# How a nanobody design meets acylphosphatase, mutation by mutation

The starting design is a nanobody (VHH) that sits against its target, acylphosphatase, using all three CDRs and part of its framework.

Target sequence: MSEEKRVKLVIFGIVQGVFYRTSAIKEAKMLTIVGWIKNRSDSSVECIAEGTRSNLEKFISWCKNGPPHAKVERIDVEWLEPTNEFTNFEIKYY

Starting nanobody: DVQLQASGGGSVQAGGSLRLSCVASQNLGSDWNLGWYRQVPGSQRERVALIAEYGTLYAGSVEGRFTISRDNAKNSIYLQMNNLKPEDSAVYYCRASLSRSYWGQGTQVTVSS

Backbone model:
Amino acid sequence: MSEEKRVKLVIFGIVQGVFYRTSAIKEAKMLTIVGWIKNRSDSSVECIAEGTRSNLEKFISWCKNGPPHAKVERIDVEWLEPTNEFTNFEIKYY
Amino acid sequence: DVQLQASGGGSVQAGGSLRLSCVASQNLGSDWNLGWYRQVPGSQRERVALIAEYGTLYAGSVEGRFTISRDNAKNSIYLQMNNLKPEDSAVYYCRASLSRSYWGQGTQVTVSS
């Protein structure tokens, strides 16, 4: 659990317009996760996250529920090699 | 703007230790993310360590050998580097980030076999 890992998430359901991304920033901060999160045009949410394996697993578990008004139907999880490029966890708006 | 001054680089034999220091021109609150990066010529900068409000991250290549720390009273960020290897040779940079990122100038670390 000591070395940094990377995950790509695509989160499907009622996940846009429900404060999903802003809630995810709070969770990422508490878990020392860096990367980004954005809305996709297909109404899903996409996230790249780097952190410890253990904390990424906790973050994915949080993502399965999301904030109170979200309804998460599916999360696609892809584990990747870290690039070690990120210092913060930010919302992308493009 | 925040200015960062990195120091503590030098030459050392493999298995040795070095301690890098980075002094900020102002206090950095606990909500700043602070890191050390390294770069060899021809490569992108790689973050080797991060200290944030609730934890630290380490690149797999340095885990167990490097320790990042901060001393808020001295506006300072440290990197203790133990059991150094030739592949740790690089220019090391400190970075401080809140809404914007600020970089220190590099300090050279050279590890001889």
């Amino acid at each position: 659990m000591s070395e940094e890992k990377r995950v790509k998430l695509v989160i499907f359901g009622i996940v846009q317009g429900v404060f999903y991304r802003t809630s995810a920033i709070k969770e990422a901060k508490m878990l020392t996760i860096v990367g980004w999160i954005k809305n996709r045009s297909d109404s899903s949410v996409e996230c790249i996250a780097e952190g410890t394996r253990s904390n990424l697993e906790k973050f994915i578990s949080w993502c399965k529920n999301g904030p109170p008004h979200a309804k998460v139907e599916r999360i696609d999880v892809e584990w990747l090699e870290p690039t070690n490029e990120f210092t913060n966890f930010e919302i992308k708006y493009y | 703007d925040v200015q960062l001054q990195a120091s503590g680089g030098g030459s050392v034999q493999a298995g040795g230790s070095l301690r890098l220091s980075c002094v900020a021109s102002q206090n950095l609150g606990s909500d700043w993310n602070l890191g050390w990066y390294r770069q060899v010529p021809g490569s992108q900068r790689e973050r080797v360590a991060l200290i944030a409000e609730y934890g630290t991250l380490y690149a797999g290549s340095v885990e167990g050998r490097f320790t990042i720390s901060r001393d808020n009273a001295k506006n300072s960020i440290y990197l203790q580097m133990n059991n150094l290897k030739p592949e740790d040779s690089a220019v090391y940079y400190c970075r401080a980030s809140l809404s914007r990122s600020y970089w220190g100038q590099g300090t050279q670390v050279t590890v001889s076999s």

Numbering runs sequentially along each chain and follows no antibody scheme. All structures are model-generated, and the binding effects are predicted from those interfaces rather than measured.

The binder's Asn33, Tyr37, Arg95, Ser97 and Leu98 gather around target loop residues Thr87 and Asn88. In CDR2, Glu53 and Tyr54 meet a target helix at Lys29 and Met30, while Gly55 and Leu57 lie against target Thr32. Binder Tyr58 and Glu63 reach the target's N-terminal segment, and framework Arg47 forms salt bridges with target Glu4 and Glu50.

Each mutant is built on and compared with the baseline, meaning the best design so far.

## 1. N33S

By the model, N33S makes the nanobody far less likely to bind. Asn33 in CDR1 hydrogen-bonds to target Asn88 and the backbone of Thr87, and with serine there the binder has no reliable placement. Serine is polar too, but may be too short to reach those partners.

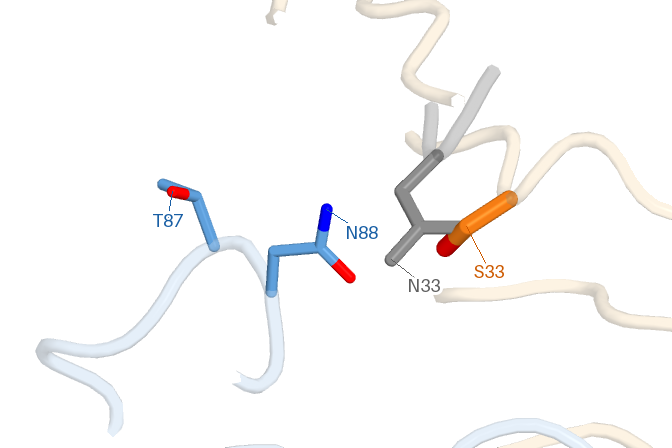
N33S beside target Thr87 and Asn88, with the old side chain in gray, the new one in orange and the target's residues in blue. Dashes in these pictures mark polar contacts in a single prediction; a bond that most other predictions lack is treated as absent in the text.

## 2. G55L

The calculation strongly disfavors G55L. The backbone of binder Gly55 hydrogen-bonds to target Thr32, whereas the mutant yields no convincing complex. Glycine fits tight spaces and adopts backbone angles that other residues resist, so leucine probably crowds the target or distorts the CDR2 turn.

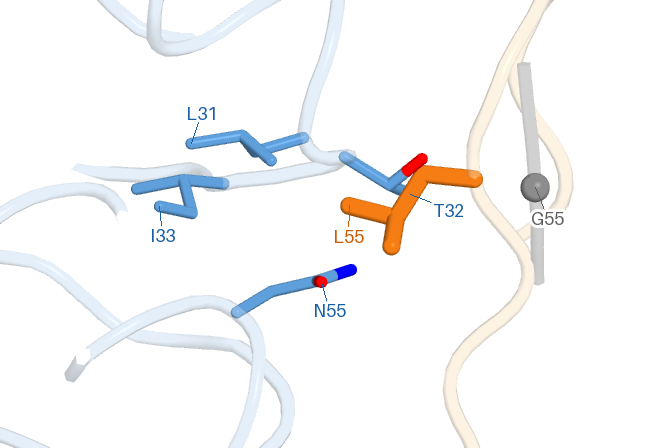
G55L overlaid on the earlier design's pose, near target Leu31, Thr32, Ile33 and Asn55.

## 3. Y58Q and S97N

Together, Y58Q and S97N are expected to help, and both enter the baseline. Binder Gln58 keeps the main-chain hydrogen bond with target Glu4. Binder Asn97, like the serine before it, rests against target Thr87 and hydrogen-bonds to Asn88.

Elsewhere the binder loses backbone bonds from Arg47 to target Asn84 and from Leu98 to target Asn88, along with Glu63's contact with target Ser2. The contacts don't explain the gain, and neither mutation can take the credit alone.

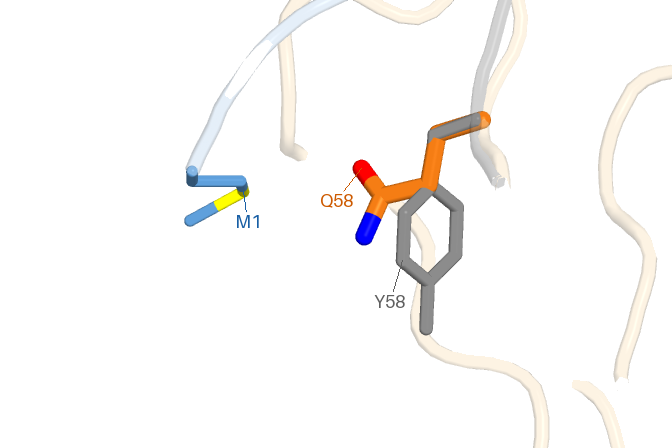
Y58Q shown with target Met1.

## 4. L57N, Q58H and A59H

Combining L57N, Q58H and A59H is expected to hurt badly. In the baseline, binder Leu57 lies across target Glu4, Thr32, Val34 and Gly51, its neighbor Gln58 pairs with the target backbone, and Ala59 only grazes target Asn84. The mutant cannot be placed with confidence. Losing leucine's nonpolar bulk is a plausible cause, though the histidines could contribute.

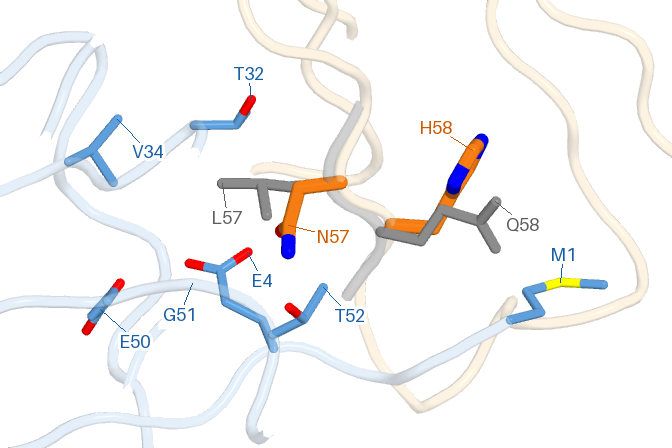
L57N and Q58H superimposed on the earlier pose, with target residues including Glu4, Thr32, Val34 and Gly51.

## 5. N33G and Q58Y

The mutant carrying N33G and Q58Y is much less likely to bind, according to the model, and has no dependable orientation. Binder position 58 bonds to target Glu4 through its backbone, which tyrosine also managed in the starting design. Suspicion therefore falls on N33G, which deletes the amide that bonds to the backbone of target Thr87.

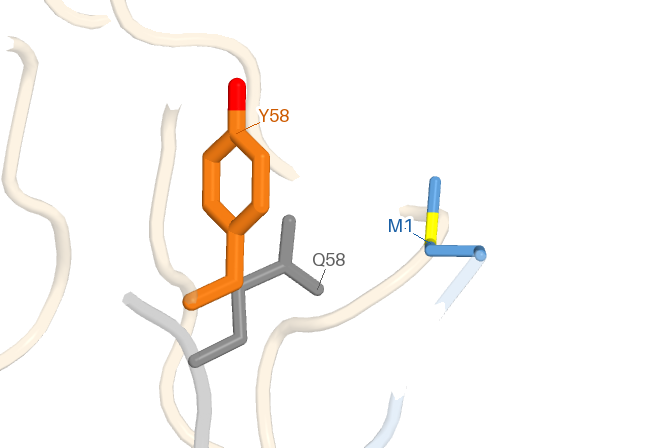
The Q58Y site alongside target Met1.

## 6. N33T, Y54S and R95L

N33T, Y54S and R95L are heavily disfavored by the calculation as a set. Binder Asn33 and Arg95 had engaged target Thr87, while binder Tyr54 covered target Lys29 and Met30. No credible complex emerges, perhaps because shortening these side chains weakens the loop and helix patches at once.

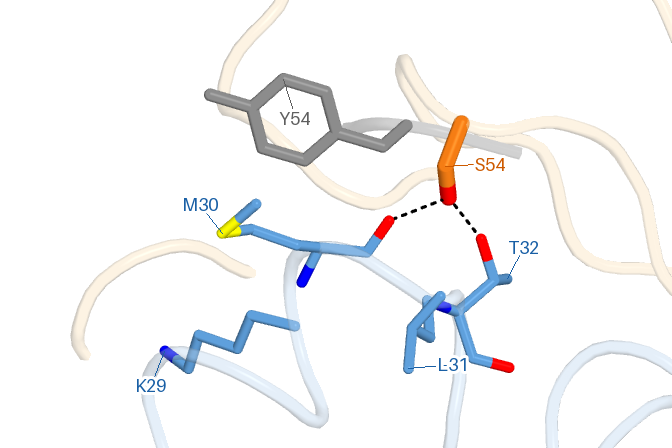
Y54S next to target Lys29, Met30, Leu31 and Thr32.

## 7. R95Y

On its own, R95Y is expected to hurt considerably. Locally it looks fine: the tyrosine stays against target Thr87 and hydrogen-bonds to it, and binder Tyr37 and Arg47 gain contacts along the same loop.

However, binder Tyr54 leaves target Lys29, binder Gln58 loses its backbone bond to target Glu4, and binder Asn97 comes off target Thr87. The rigid ring may shift the whole nanobody, so that a local gain costs contacts across the interface.

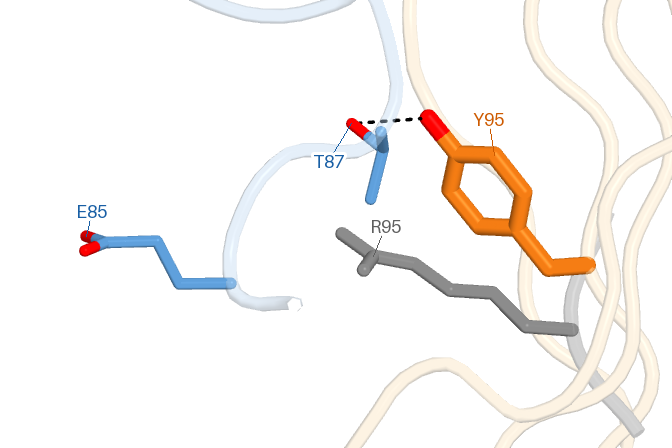
R95Y with target Glu85 and Thr87.

## 8. L50V, L57Y and N97R

With L50V, L57Y and N97R, the model finds binding far less likely. Binder Leu50 only brushed target Val34 and Thr87, but binder Leu57 was seated by target Thr32 and Gly51, and binder Asn97 bonded to target Asn88. The mutant has no trustworthy pose. Tyrosine and arginine may be too large for these sites, though their effects can't be separated.

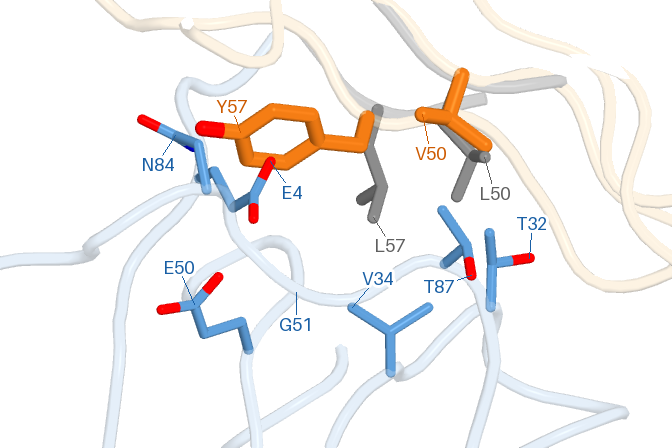
L57Y and L50V laid over the earlier pose, among target residues including Glu4, Thr32, Val34 and Thr87.

## 9. Y54H

Y54H is sharply disfavored by the calculation. Histidine still touches target Met30 but no longer Lys29, and the salt bridge from binder Glu53 to that lysine disappears. Binder Asn33 also loses its bond to target Thr87, and binder Arg47 its packing against target Asn84. Tyrosine's larger ring may steady the lysine's hydrocarbon stem, helping to position its charge.

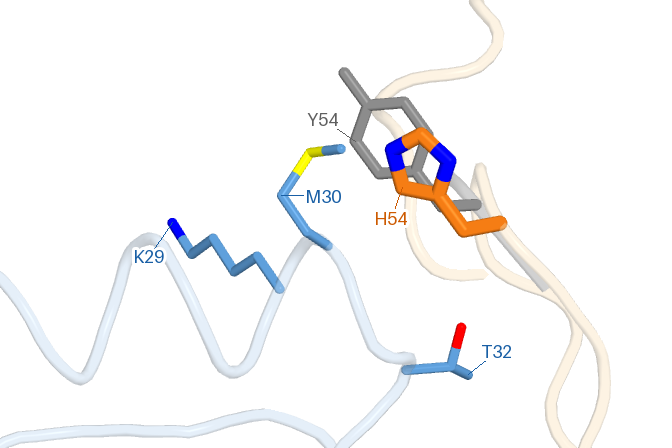
Y54H beside target Lys29, Met30 and Thr32.

## 10. L57G, R95F and L98V

L57G, R95F and L98V together are expected to do substantial harm. Glycine removes the side chain lying on target Thr32, Val34 and Gly51, and phenylalanine puts a ring by target Thr87, where tyrosine already fared poorly. Either could explain why the model settles on no clear complex. Binder Leu98 made only glancing contact with target Asn88, so it is a weaker suspect.

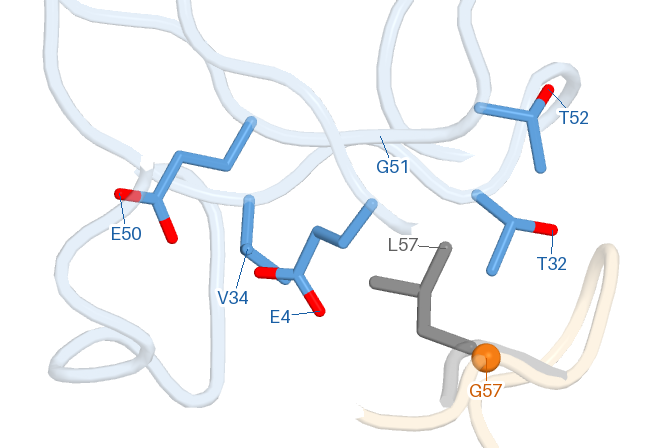
L57G mapped onto the earlier pose, with target residues including Glu4, Thr32, Val34 and Gly51.

## 11. S30V, N33G and N97S

The calculation comes down hard against S30V, N33G and N97S, leaving the binder's placement uncertain. Binder Ser30 has no consistent target contact, and serine at binder position 97 reached target Thr87 and Asn88 in the starting design. That again suggests the loss of binder Asn33's bond to target Thr87, without isolating it.

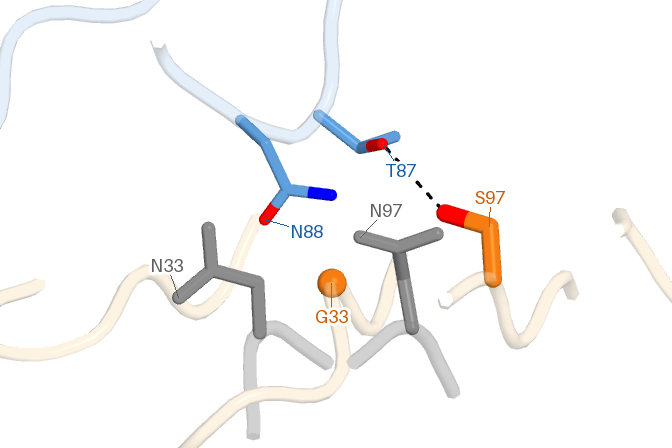
N97S and N33G around target Thr87 and Asn88.

## 12. E53R and Y54R

Binding becomes far less likely in the model with E53R and Y54R. Binder Glu53 had formed a salt bridge with target Lys29, and binder Tyr54 had leaned on that lysine and Met30. The mutant finds no well-defined pose, plausibly because the arginines bring positive charge to a site that is already positive.

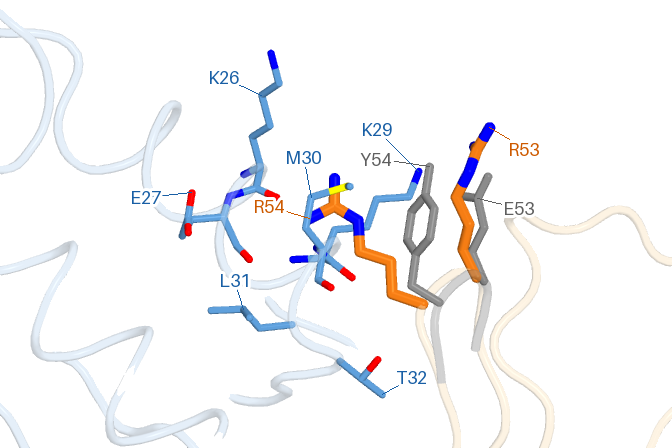
Y54R and E53R overlaid on the earlier pose, near target residues including Lys26, Glu27, Lys29 and Met30.

## 13. Y54L and L57T

Pairing Y54L with L57T is expected to hurt a great deal, and no reliable arrangement is predicted. Leucine lacks the flat face that binder Tyr54 offers target Lys29 and Met30. Threonine is shorter and more polar than binder Leu57, so it probably covers the surface around target Val34 and Gly51 less well.

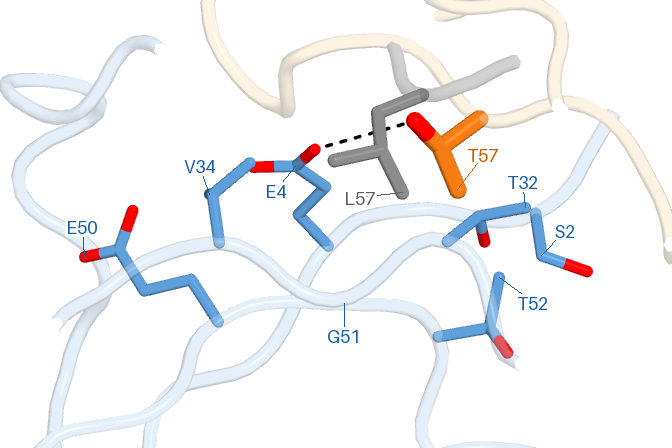
L57T among target residues including Glu4, Thr32, Val34 and Gly51.

## 14. N33I and L57P

N33I with L57P is strongly disfavored by the calculation, which cannot position the mutant convincingly. Isoleucine's side chain cannot hydrogen-bond to the backbone of target Thr87. Proline gives up leucine's reach toward target Glu4 and Gly51 and may also bend CDR2. Either change might be enough.

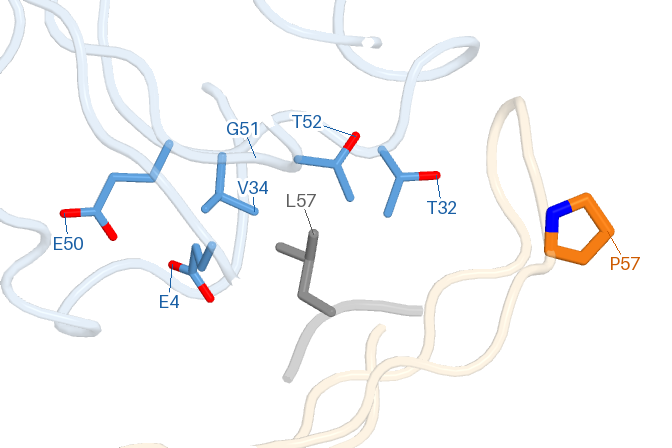
L57P superimposed on the earlier pose, with target residues including Glu4, Thr32, Val34 and Gly51.

## 15. N97V

By the model, N97V makes binding more likely, and it joins Y58Q in the baseline. Valine gives up the hydrogen bond to target Asn88 and instead nestles against both Thr87 and Asn88. Binder Tyr37 and Arg47 gain bonds to the backbones of target Glu85 and Asn84 respectively, while binder Gln58 loses its bond to target Glu4.

A compact nonpolar group may suit this spot because a hydrogen bond at an interface must compete with water and can be worth less than a close fit.

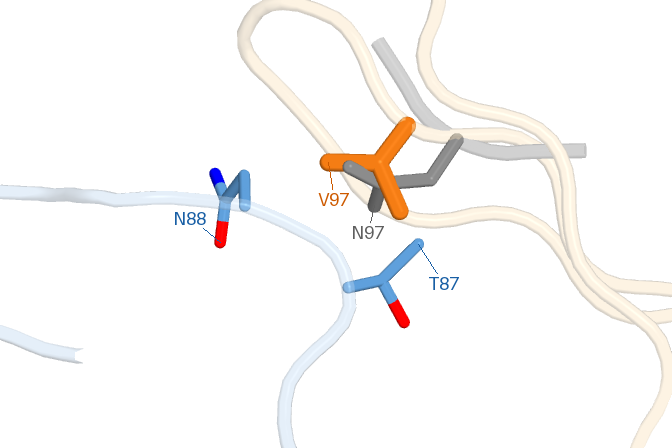
N97V next to target Thr87 and Asn88.

## 16. L57N and V97T

L57N plus V97T is expected to hurt severely. Both keep roughly the same size while adding polarity, the first against target Glu4, Thr32, Val34 and Gly51, the second against target Thr87 and Asn88. The predicted complex loses definition, which suggests that similar shape is not enough at one or both sites.

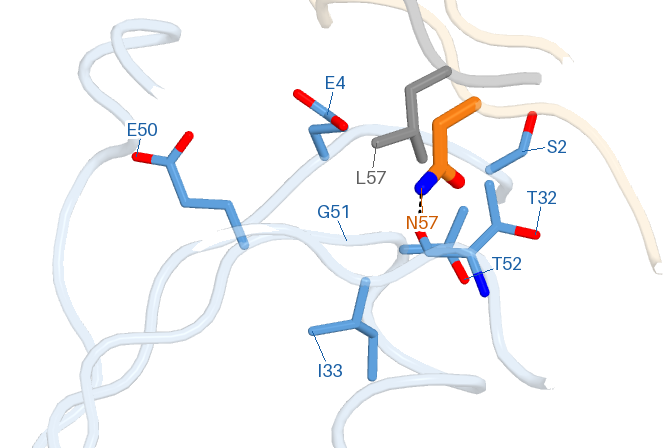
L57N with target residues including Glu4, Thr32, Glu50 and Gly51.

## 17. Y54I, G55R and R95A

The model rates the Y54I, G55R and R95A mutant as much less likely to bind and gives it no secure placement. The binder loses its ring against target Lys29 and Met30, and the arginine that in this baseline touches and hydrogen-bonds to target Thr87. G55R also adds bulk by target Thr32, possibly repeating the problem with G55L.

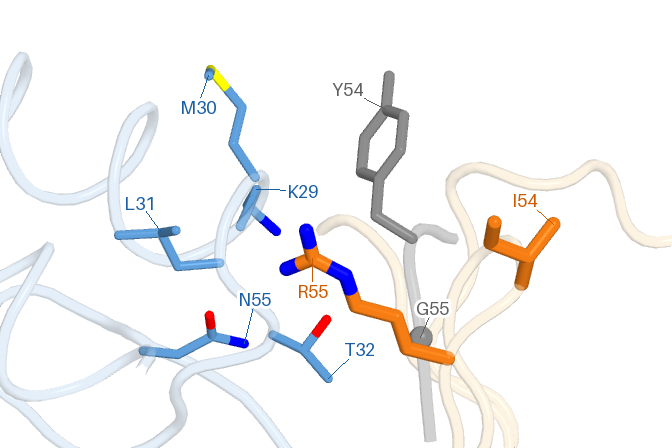
G55R and Y54I near target Lys29, Met30, Leu31, Thr32 and Asn55.

## 18. L50F, Q58Y and R100S

The calculation favors L50F, Q58Y and R100S, and all three are carried forward. Binder Phe50 keeps leucine's contact with target Thr87 and extends to Val34. Where binder Gln58 only skimmed target Ser2 and Glu4, Tyr58 pairs with the backbone of both and lies against Ser2. Binder position 100 makes no lasting contact before or after.

Binder Tyr54 also gains a backbone bond to target Thr32, although binder Tyr37 loses its bonds to target Glu85 and Thr87, and binder Asn33 its packing against Thr87. The aromatic rings may fill the interface better, but no mutation is isolated here.

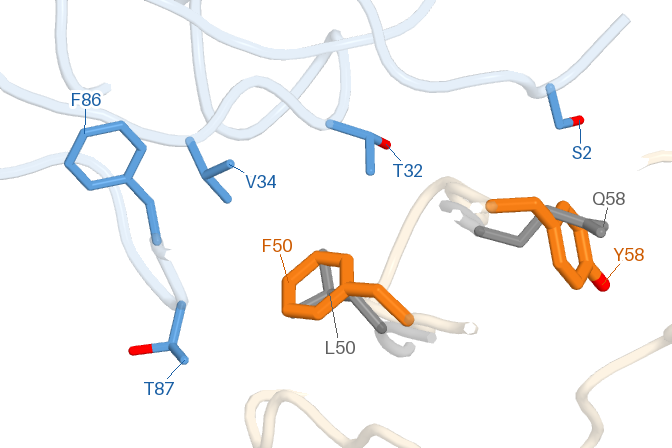
L50F and Q58Y with target Ser2, Thr32, Val34, Phe86 and Thr87.

## 19. L57A

L57A alone is expected to hurt greatly, so the baseline keeps its leucine. Binder Leu57 presses against target Glu4 and Gly51, and trimming it to a methyl group leaves no dependable pose. Earlier changes here always came with other mutations, so this is the most direct evidence that the side chain itself matters.

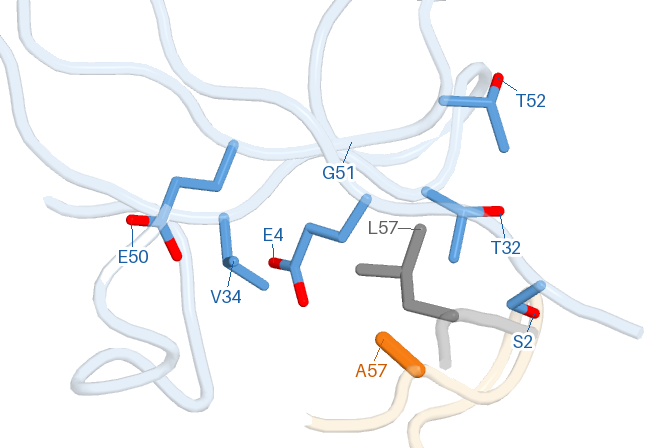
L57A among target residues including Glu4, Thr32, Val34 and Gly51.

## The resulting design and what the target wants

Mutant 18 is the best design overall, and by the model it is far more likely to bind than the start. Its net mutations are L50F, S97V and R100S, since position 58 has returned to tyrosine.

Final nanobody: DVQLQASGGGSVQAGGSLRLSCVASQNLGSDWNLGWYRQVPGSQRERVAFIAEYGTLYAGSVEGRFTISRDNAKNSIYLQMNNLKPEDSAVYYCRAVLSSSYWGQGTQVTVSS

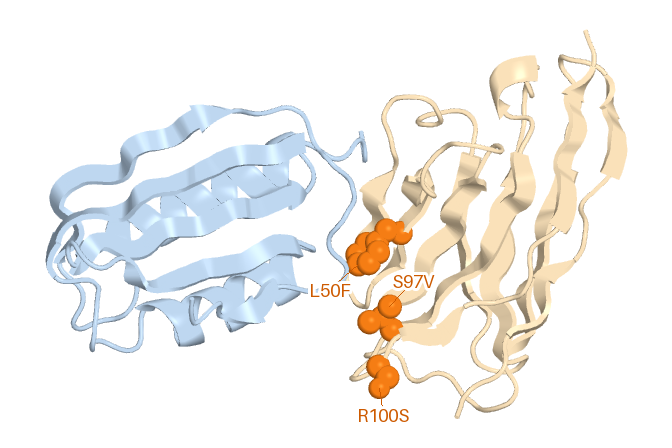
The whole final complex, with the target in pale blue, the binder in pale orange and the side chains that differ from the start as orange spheres.

The final interface is predicted with confidence, and CDR2 supplies much of it. There the predictions favor an acidic residue at binder position 53 facing target Lys29, tyrosine at 54 over target Lys29 and Met30, glycine at 55 beside target Thr32, and leucine at 57 against target Glu4 and Gly51. Aromatic residues at binder positions 50 and 58 are favored as part of a combination with R100S.

At the target's Thr87 loop, the predictions favor the amide of binder Asn33 and a compact nonpolar valine at binder position 97. Binder Arg95 fares much better than tyrosine, though it is not among the final contacts. Framework Arg47 links target Glu4, Asn84 and Phe86 but is never mutated. Binder Glu63 is also untested, and ends up near the like charge of target Glu3.

On the binder, the calculations argue against adding bulk at 55, shrinking Leu57, replacing Asn33 or Tyr54, and putting a ring at 95. Less directly, they also disfavor polar residues at 57 and positive charge facing target Lys29.